# Refining a nanobody against an (S)-ureidoglycine aminohydrolase cupin protein

The target was an (S)-ureidoglycine aminohydrolase cupin domain-containing protein from Alphaproteobacteria.

Target sequence: MNLPVLADHGMTVVEGSGEVRHQTLSVNKELGIERGVWEAAEGVVEDTEADELAVIISGDATIKFLDGSGDPLELRPGTFLILREGSRTRWTVRKRLRKVYQTPWSGA

Starting nanobody, numbered sequentially along the chain: EVQLVESGGGVVQPGGSLRLSCAASGFDPSKSIMYWYRQAAGIERELIASIYTDGTTHYVDSVKGRFTISRDNSENTMYLQMNSLRAEDTGLYYCAAYDKKGYGYGSNRLYWGQGTLVTVSS

All structures and binding effects were computed, and none was tested experimentally.

## Candidate 1: p.Tyr35Phe

In the nanobody's CDR1, Tyr35 hydrogen-bonded to the backbone of target Gly86 and packed against target Arg88. With phenylalanine there, predicted binding was about the same, so the starting design remained the incumbent. The new ring only grazed target Thr48 and Gly86, suggesting that the hydroxyl's bond was dispensable.

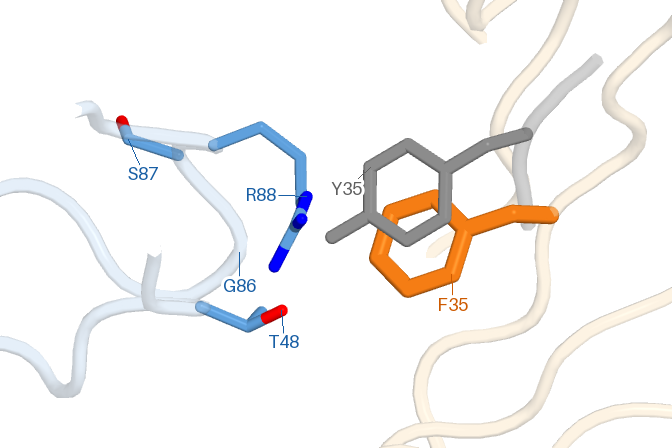
Mutation p.Tyr35Phe, with the old side chain gray, the new one orange, and target Thr48, Gly86 and Arg88 blue. In every panel, a dashed line is a polar contact in that particular model; only those that persist from model to model count as bonds in the text.

## Candidate 2: p.Asn108Thr

Asn108 in CDR3 formed a hydrogen bond with the backbone of target Thr48. The calculation had no clear preference, and the incumbent stayed. Threonine merely brushed target Gly10, Asp47 and Thr48, so the original bond apparently offered little net benefit.

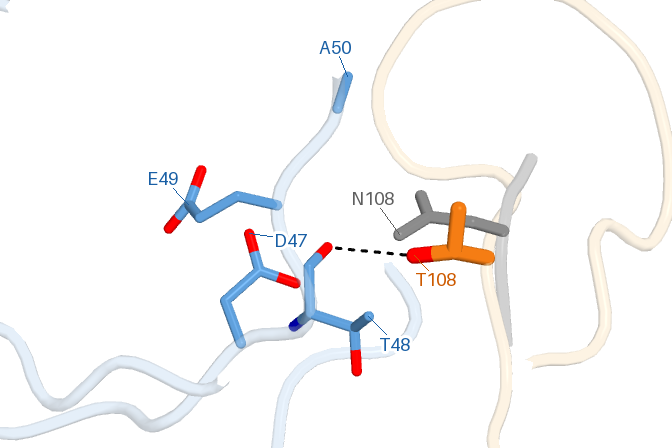
Mutation p.Asn108Thr beside target Asp47, Thr48 and Glu49.

## Candidate 3: p.Asn108Gly

This mutation removed the Asn108 side chain, which had reached the backbone of target Thr48. The candidate was predicted to bind far better and became the incumbent. Glycine made no stable target contact, and binder Tyr98 lost its hydrogen bond to target Glu85, so contacts did not explain the gain. Glycine may have allowed a loop conformation that was strained with either asparagine or threonine.

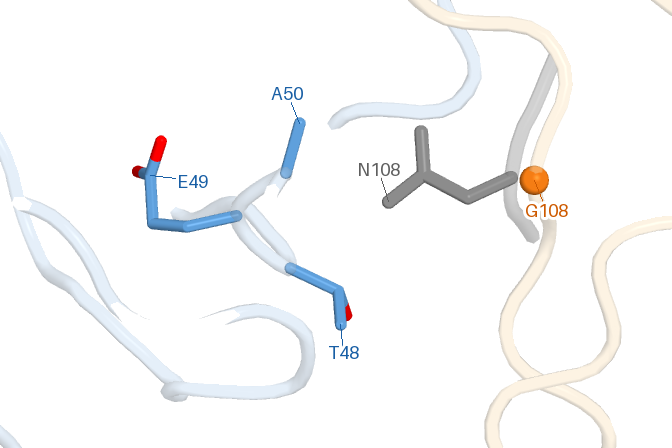
Mutation p.Asn108Gly beside target Thr48, Glu49 and Ala50.

## Candidate 4: p.Tyr103Met

Tyr103 in CDR3 lay against Gly107 and Ala108 at the end of the target chain. Methionine was strongly disfavored by the calculation. It found no lasting contact, and binder Arg109 lost its bond to the target Asp8 backbone and its packing on target Gly10. A flat ring probably supported this loop better than a flexible chain.

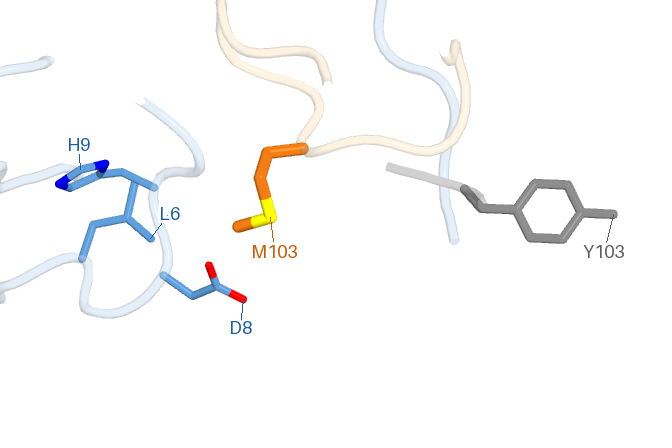
Mutation p.Tyr103Met, with the old binder overlaid on the new pose, near target Leu6, Asp8 and His9.

## Candidate 5: p.Tyr35Asn

Asparagine replaced binder Tyr35, which contacted target Gly86 and Arg88. The result was predicted to bind far more weakly, and no reliable pose emerged. Since phenylalanine had been tolerated, losing the large ring was the likely problem.

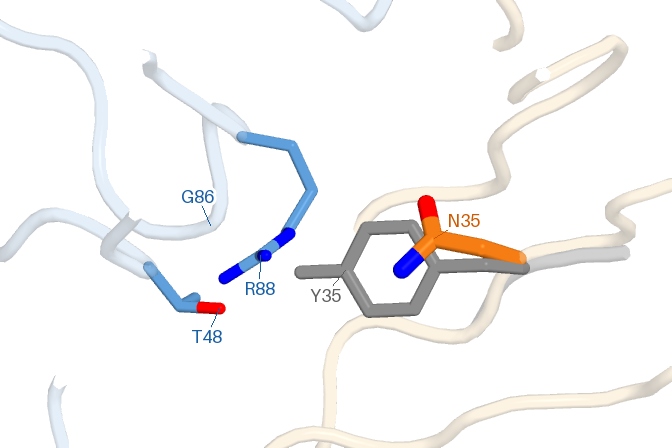
Mutation p.Tyr35Asn with target Thr48, Gly86 and Arg88.

## Candidate 6: p.Gly104Leu

Gly104 in CDR3 made only glancing contact with target Glu34. The leucine variant was predicted to bind worse. Leucine gained no consistent partner, while neighboring Tyr103 came away from target Gly107 and Ala108. Added bulk or reduced backbone freedom may have displaced the loop.

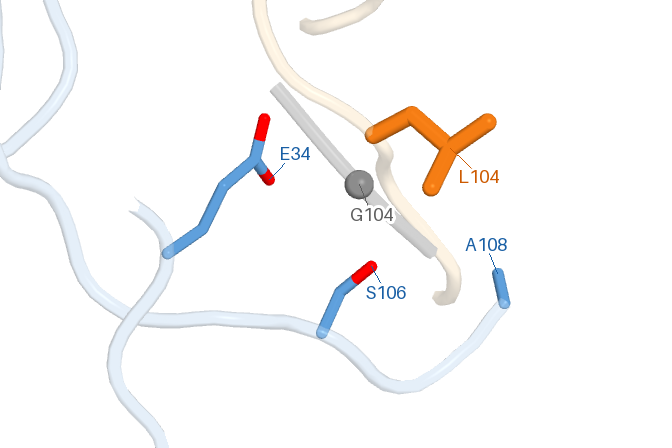
Mutation p.Gly104Leu near target Glu34, Ser106 and Ala108.

## Candidate 7: p.Thr56Asn/p.Gly106Asn

Thr56 in CDR2 skimmed target Arg84, while Gly106 in CDR3 had no regular partner. Predicted binding hardly moved, and neither mutation was kept. Asn56 still skimmed Arg84, but Asn106 packed on target Leu6, hydrogen-bonded to target Trp38 and Asp47, and paired backbones with target Gly10. Binder Leu110 meanwhile left target Arg88. That loss, or the cost of stripping water from polar groups, may have offset the new bonds.

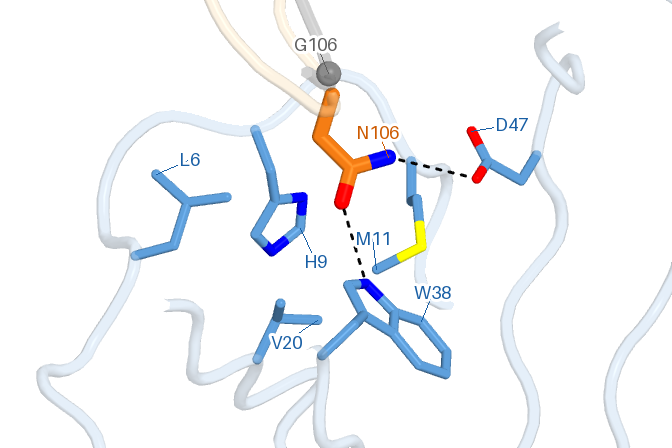
Mutation p.Gly106Asn among target Leu6, Trp38 and Asp47.

## Candidate 8: p.Tyr35Phe/p.Tyr103Glu

Two binder tyrosines changed: Tyr35, facing target Gly86 and Arg88, and Tyr103, facing target Gly107 and Ala108. The calculation disfavored the pair. Phe35 retained packing on Arg88, while Glu103 touched Gly107 and hydrogen-bonded to the Ala108 backbone. Losing the ring at 103 was the likelier cause, although Phe35 had been tested alone only in the starting design.

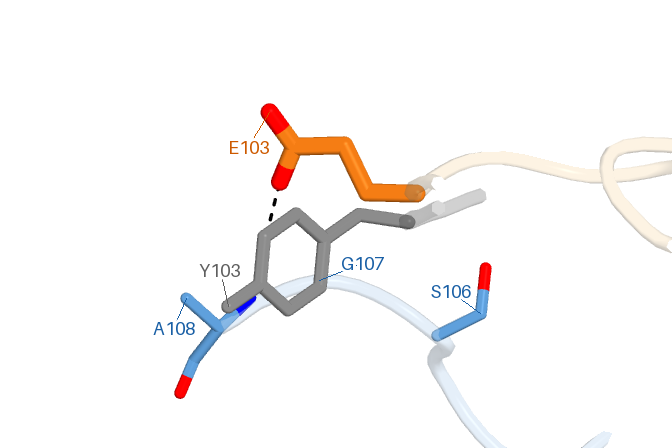
Mutation p.Tyr103Glu alongside target Ser106, Gly107 and Ala108.

## Candidate 9: p.Tyr52Phe/p.Tyr103Trp

Tyr52 in CDR2 hydrogen-bonded to target Asp67 and rested on target Arg84 and Gly86; binder Tyr103 covered target Gly107 and Ala108. This candidate was predicted to bind about as well as the incumbent, which stayed. Both new rings preserved the packing, though the Asp67 bond disappeared. Aromatic surface seemed to be the main requirement at both sites.

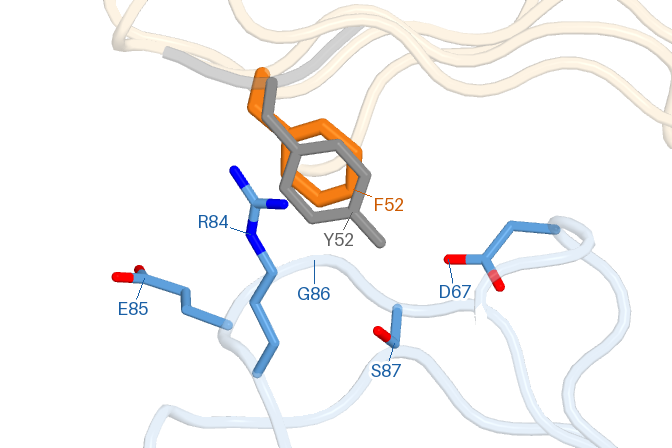
Mutation p.Tyr52Phe with target Asp67, Arg84 and Gly86.

## Candidate 10: p.His58Lys/p.Leu110Glu

His58 in CDR2 sat against target Asp67 and Ser69, and Leu110 in CDR3 against target Arg88. The double mutant was predicted to bind far worse and could not be placed confidently. Charges complementary to Asp67 and Arg88 were apparently not enough, but neither mutation could be blamed individually.

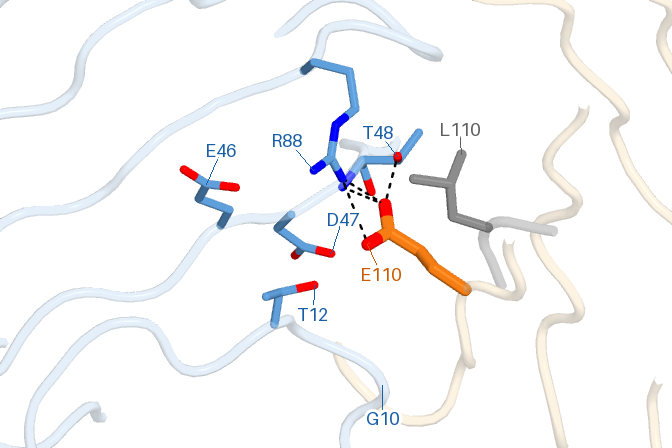
Mutation p.Leu110Glu near target Glu46, Asp47 and Arg88.

## Candidate 11: p.Arg109Phe

Arg109 in CDR3 formed a salt bridge with target Asp8, bonded to its backbone, and packed along target Asp8 through Gly10. With phenylalanine, the nanobody was predicted to bind more weakly. Only the Gly10 packing survived, presumably because a nonpolar ring could not replace arginine's charge and hydrogen-bond donors.

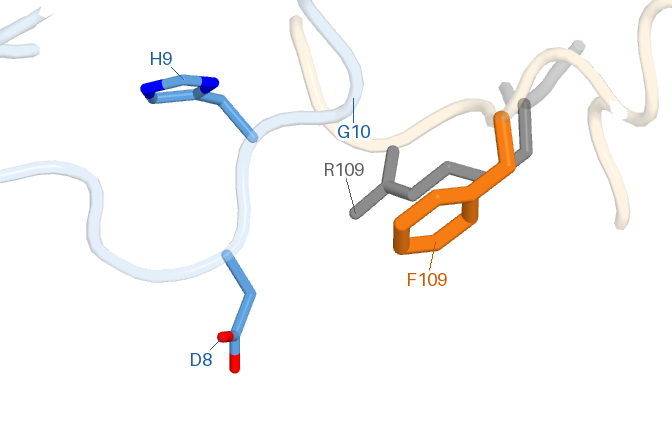
Mutation p.Arg109Phe beside target Asp8, His9 and Gly10.

## Candidate 12: p.Tyr35His/p.Tyr103His

Histidines replaced binder Tyr35, which met target Gly86 and Arg88, and Tyr103, which met target Gly107 and Ala108. The calculation heavily disfavored this candidate and yielded no dependable pose. Histidine's smaller, more polar ring may have been inadequate at either site or both.

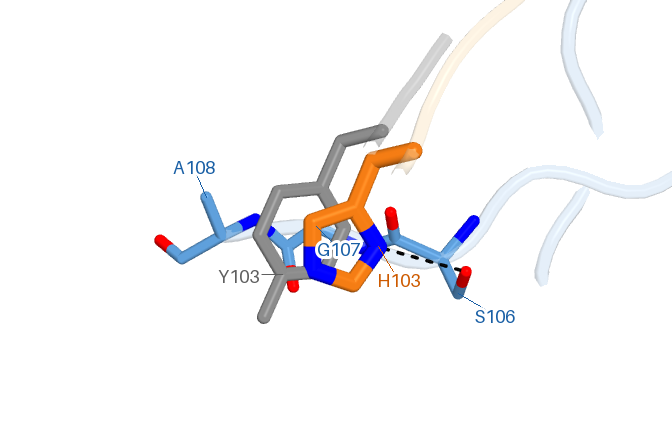
Mutation p.Tyr103His with target Ser106, Gly107 and Ala108.

## Candidate 13: p.Tyr52Asn

Binder Tyr52, in contact with target Asp67, Arg84 and Gly86, became a small amide. Much weaker binding was predicted, with the binder's placement uncertain. Asparagine could still offer hydrogen bonds, so the missing ring surface was the probable cause.

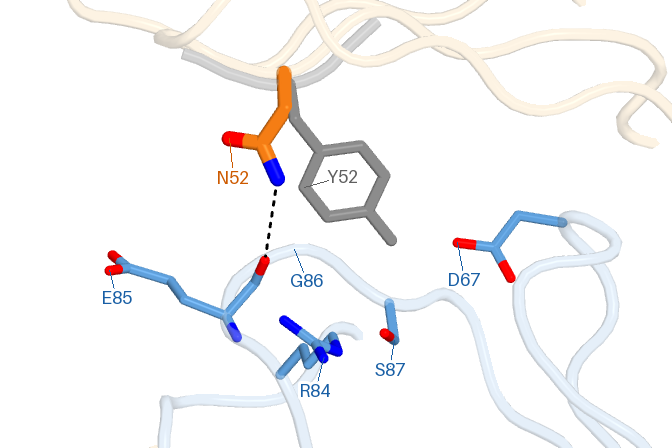
Mutation p.Tyr52Asn near target Asp67, Arg84 and Gly86.

## Candidate 14: p.Lys100Arg/p.Arg109Lys

In CDR3, Lys100 lightly touched target Glu85, while Arg109 engaged target Asp8, His9 and Gly10. The swap left predicted binding essentially unchanged and was not kept. Arg100 formed a salt bridge with Glu85, whereas Lys109 held no persistent contact. A gain at one site may have balanced a loss at the other.

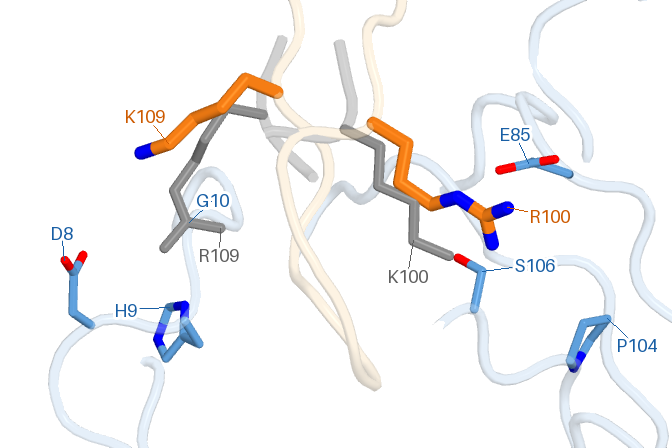
Mutations p.Lys100Arg/p.Arg109Lys with target Asp8, His9, Gly10 and Glu85.

## Candidate 15: p.Tyr52Lys

Lysine took the place of binder Tyr52, which bonded to target Asp67 and lay on target Arg84 and Gly86. It was predicted to bind much worse, without a trustworthy pose. As with asparagine, ring loss was the likely reason, perhaps compounded here by repulsion from Arg84.

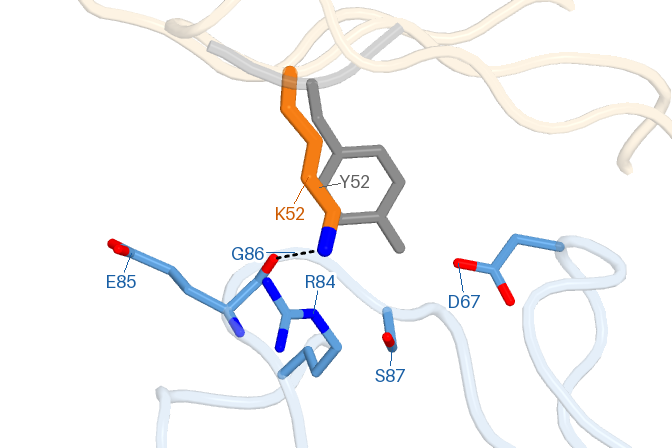
Mutation p.Tyr52Lys beside target Asp67, Arg84 and Glu85.

## Candidate 16: p.Tyr35Ala/p.Tyr98Phe

Binder Tyr35 contacted target Gly86 and Arg88, and Tyr98 in CDR3 packed against target Thr48 and Glu85. The combination was sharply disfavored by the calculation, and its geometry remained unresolved. This fitted a need for a large ring at 35, although the effect of Phe98 was not isolated.

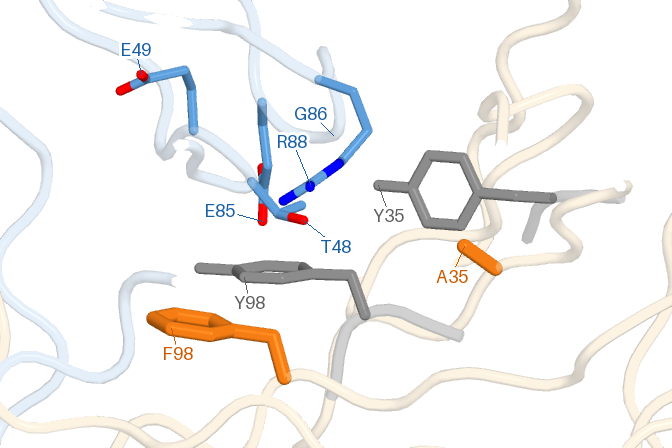
Mutations p.Tyr35Ala/p.Tyr98Phe among target Thr48, Glu85, Gly86 and Arg88.

## Candidate 17: p.His58Ala

Binder His58, resting against target Asp67 and Ser69, was trimmed to alanine. This candidate was predicted to bind more tightly and became the incumbent. Ala58 scarcely reached Asp67, but nearby binder Thr56 gained a hydrogen bond to target Arg84. Removing bulk may have let CDR2 settle more comfortably.

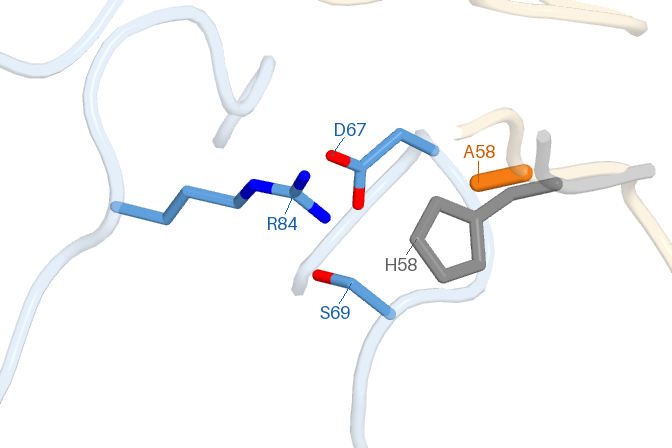
Mutation p.His58Ala with target Asp67, Ser69 and Arg84.

## Candidate 18: p.Thr56Asp/p.Tyr103Phe

Binder Thr56 now hydrogen-bonded to target Arg84, and Tyr103 lay along target Ser106 through Ala108. The mutated pair was predicted to bind worse. Asp56 made a salt bridge with Arg84, but Phe103 shifted to target Trp105 and Ser106. Binder Gly104 and Arg109 also lost hydrogen bonds to target Ser106 and Asp8, respectively. Disturbing CDR3 may have outweighed the salt bridge, though neither mutation was tested alone.

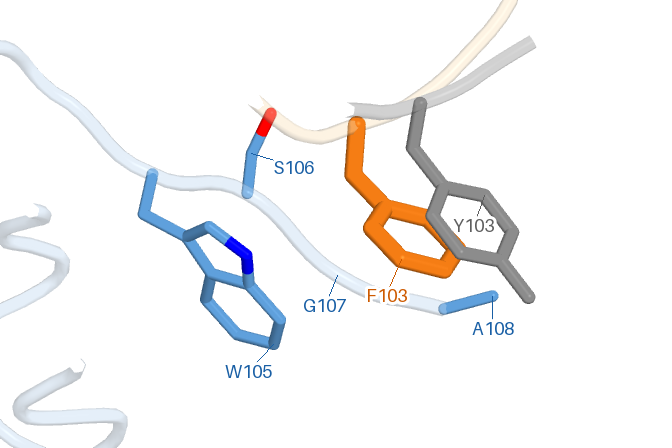
Mutation p.Tyr103Phe alongside target Trp105 through Ala108.

## Candidate 19: p.Ile33His/p.Tyr52Phe

Ile33 in CDR1 packed against target Glu85 and Gly86, while binder Tyr52 contacted target Asp67, Arg84 and Gly86. The calculation favored this pair, and both were kept. His33 preserved the packing and added a hydrogen bond to Glu85; Phe52 kept its packing without the Asp67 bond. Binder Tyr105 also gained contacts with target Leu6 and Ser106 while losing its bond to target Glu52. Supplying a polar partner for Glu85 plausibly helped, but the credit could not be divided.

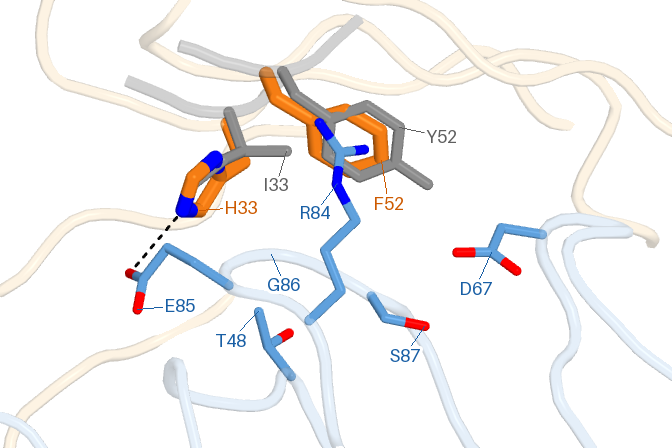
Mutations p.Ile33His/p.Tyr52Phe near target Asp67, Arg84, Glu85 and Gly86.

## The final design and what the target wanted

Candidate 19 was the best overall. It carried p.Ile33His/p.Tyr52Phe/p.His58Ala/p.Asn108Gly and was predicted to bind far better than the starting nanobody, with a confidently modeled interface.

Final sequence: EVQLVESGGGVVQPGGSLRLSCAASGFDPSKSHMYWYRQAAGIERELIASIFTDGTTAYVDSVKGRFTISRDNSENTMYLQMNSLRAEDTGLYYCAAYDKKGYGYGSGRLYWGQGTLVTVSS

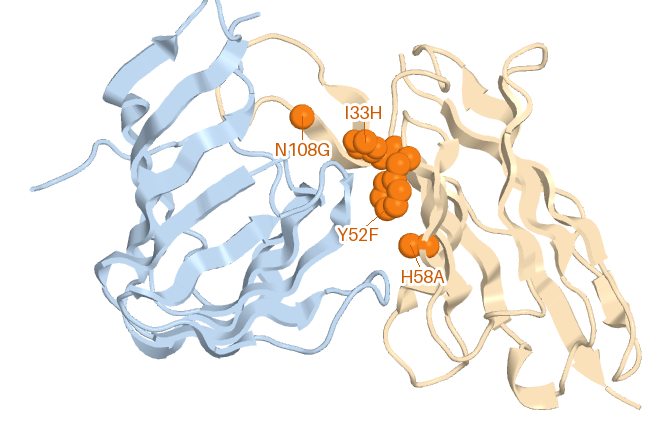
The final complex, with the target pale blue, the binder pale orange, and side chains differing from the start as orange spheres.

The predictions favored rings around the target's Arg84 to Arg88 segment: tyrosine or phenylalanine at binder positions 35 and 52, and His33, in combination with Phe52, facing target Glu85. In CDR3, they favored tyrosine or possibly tryptophan at 103, and arginine at 109 beside target Asp8. Binder Tyr105 packed against target His22, Trp38 and Tyr101, while framework Tyr37 and Leu47 met target Arg88 and framework Glu44 paired with target Arg90, though these positions were never varied.

Elsewhere the calculation preferred small residues: alanine at binder position 58 and glycine at 104 and 108. It disfavored candidates that put small, charged or flexible side chains in place of the rings at 35, 52 or 103. Extra hydrogen bonds and salt bridges did not reliably improve predicted binding, especially when existing contacts were lost along the way.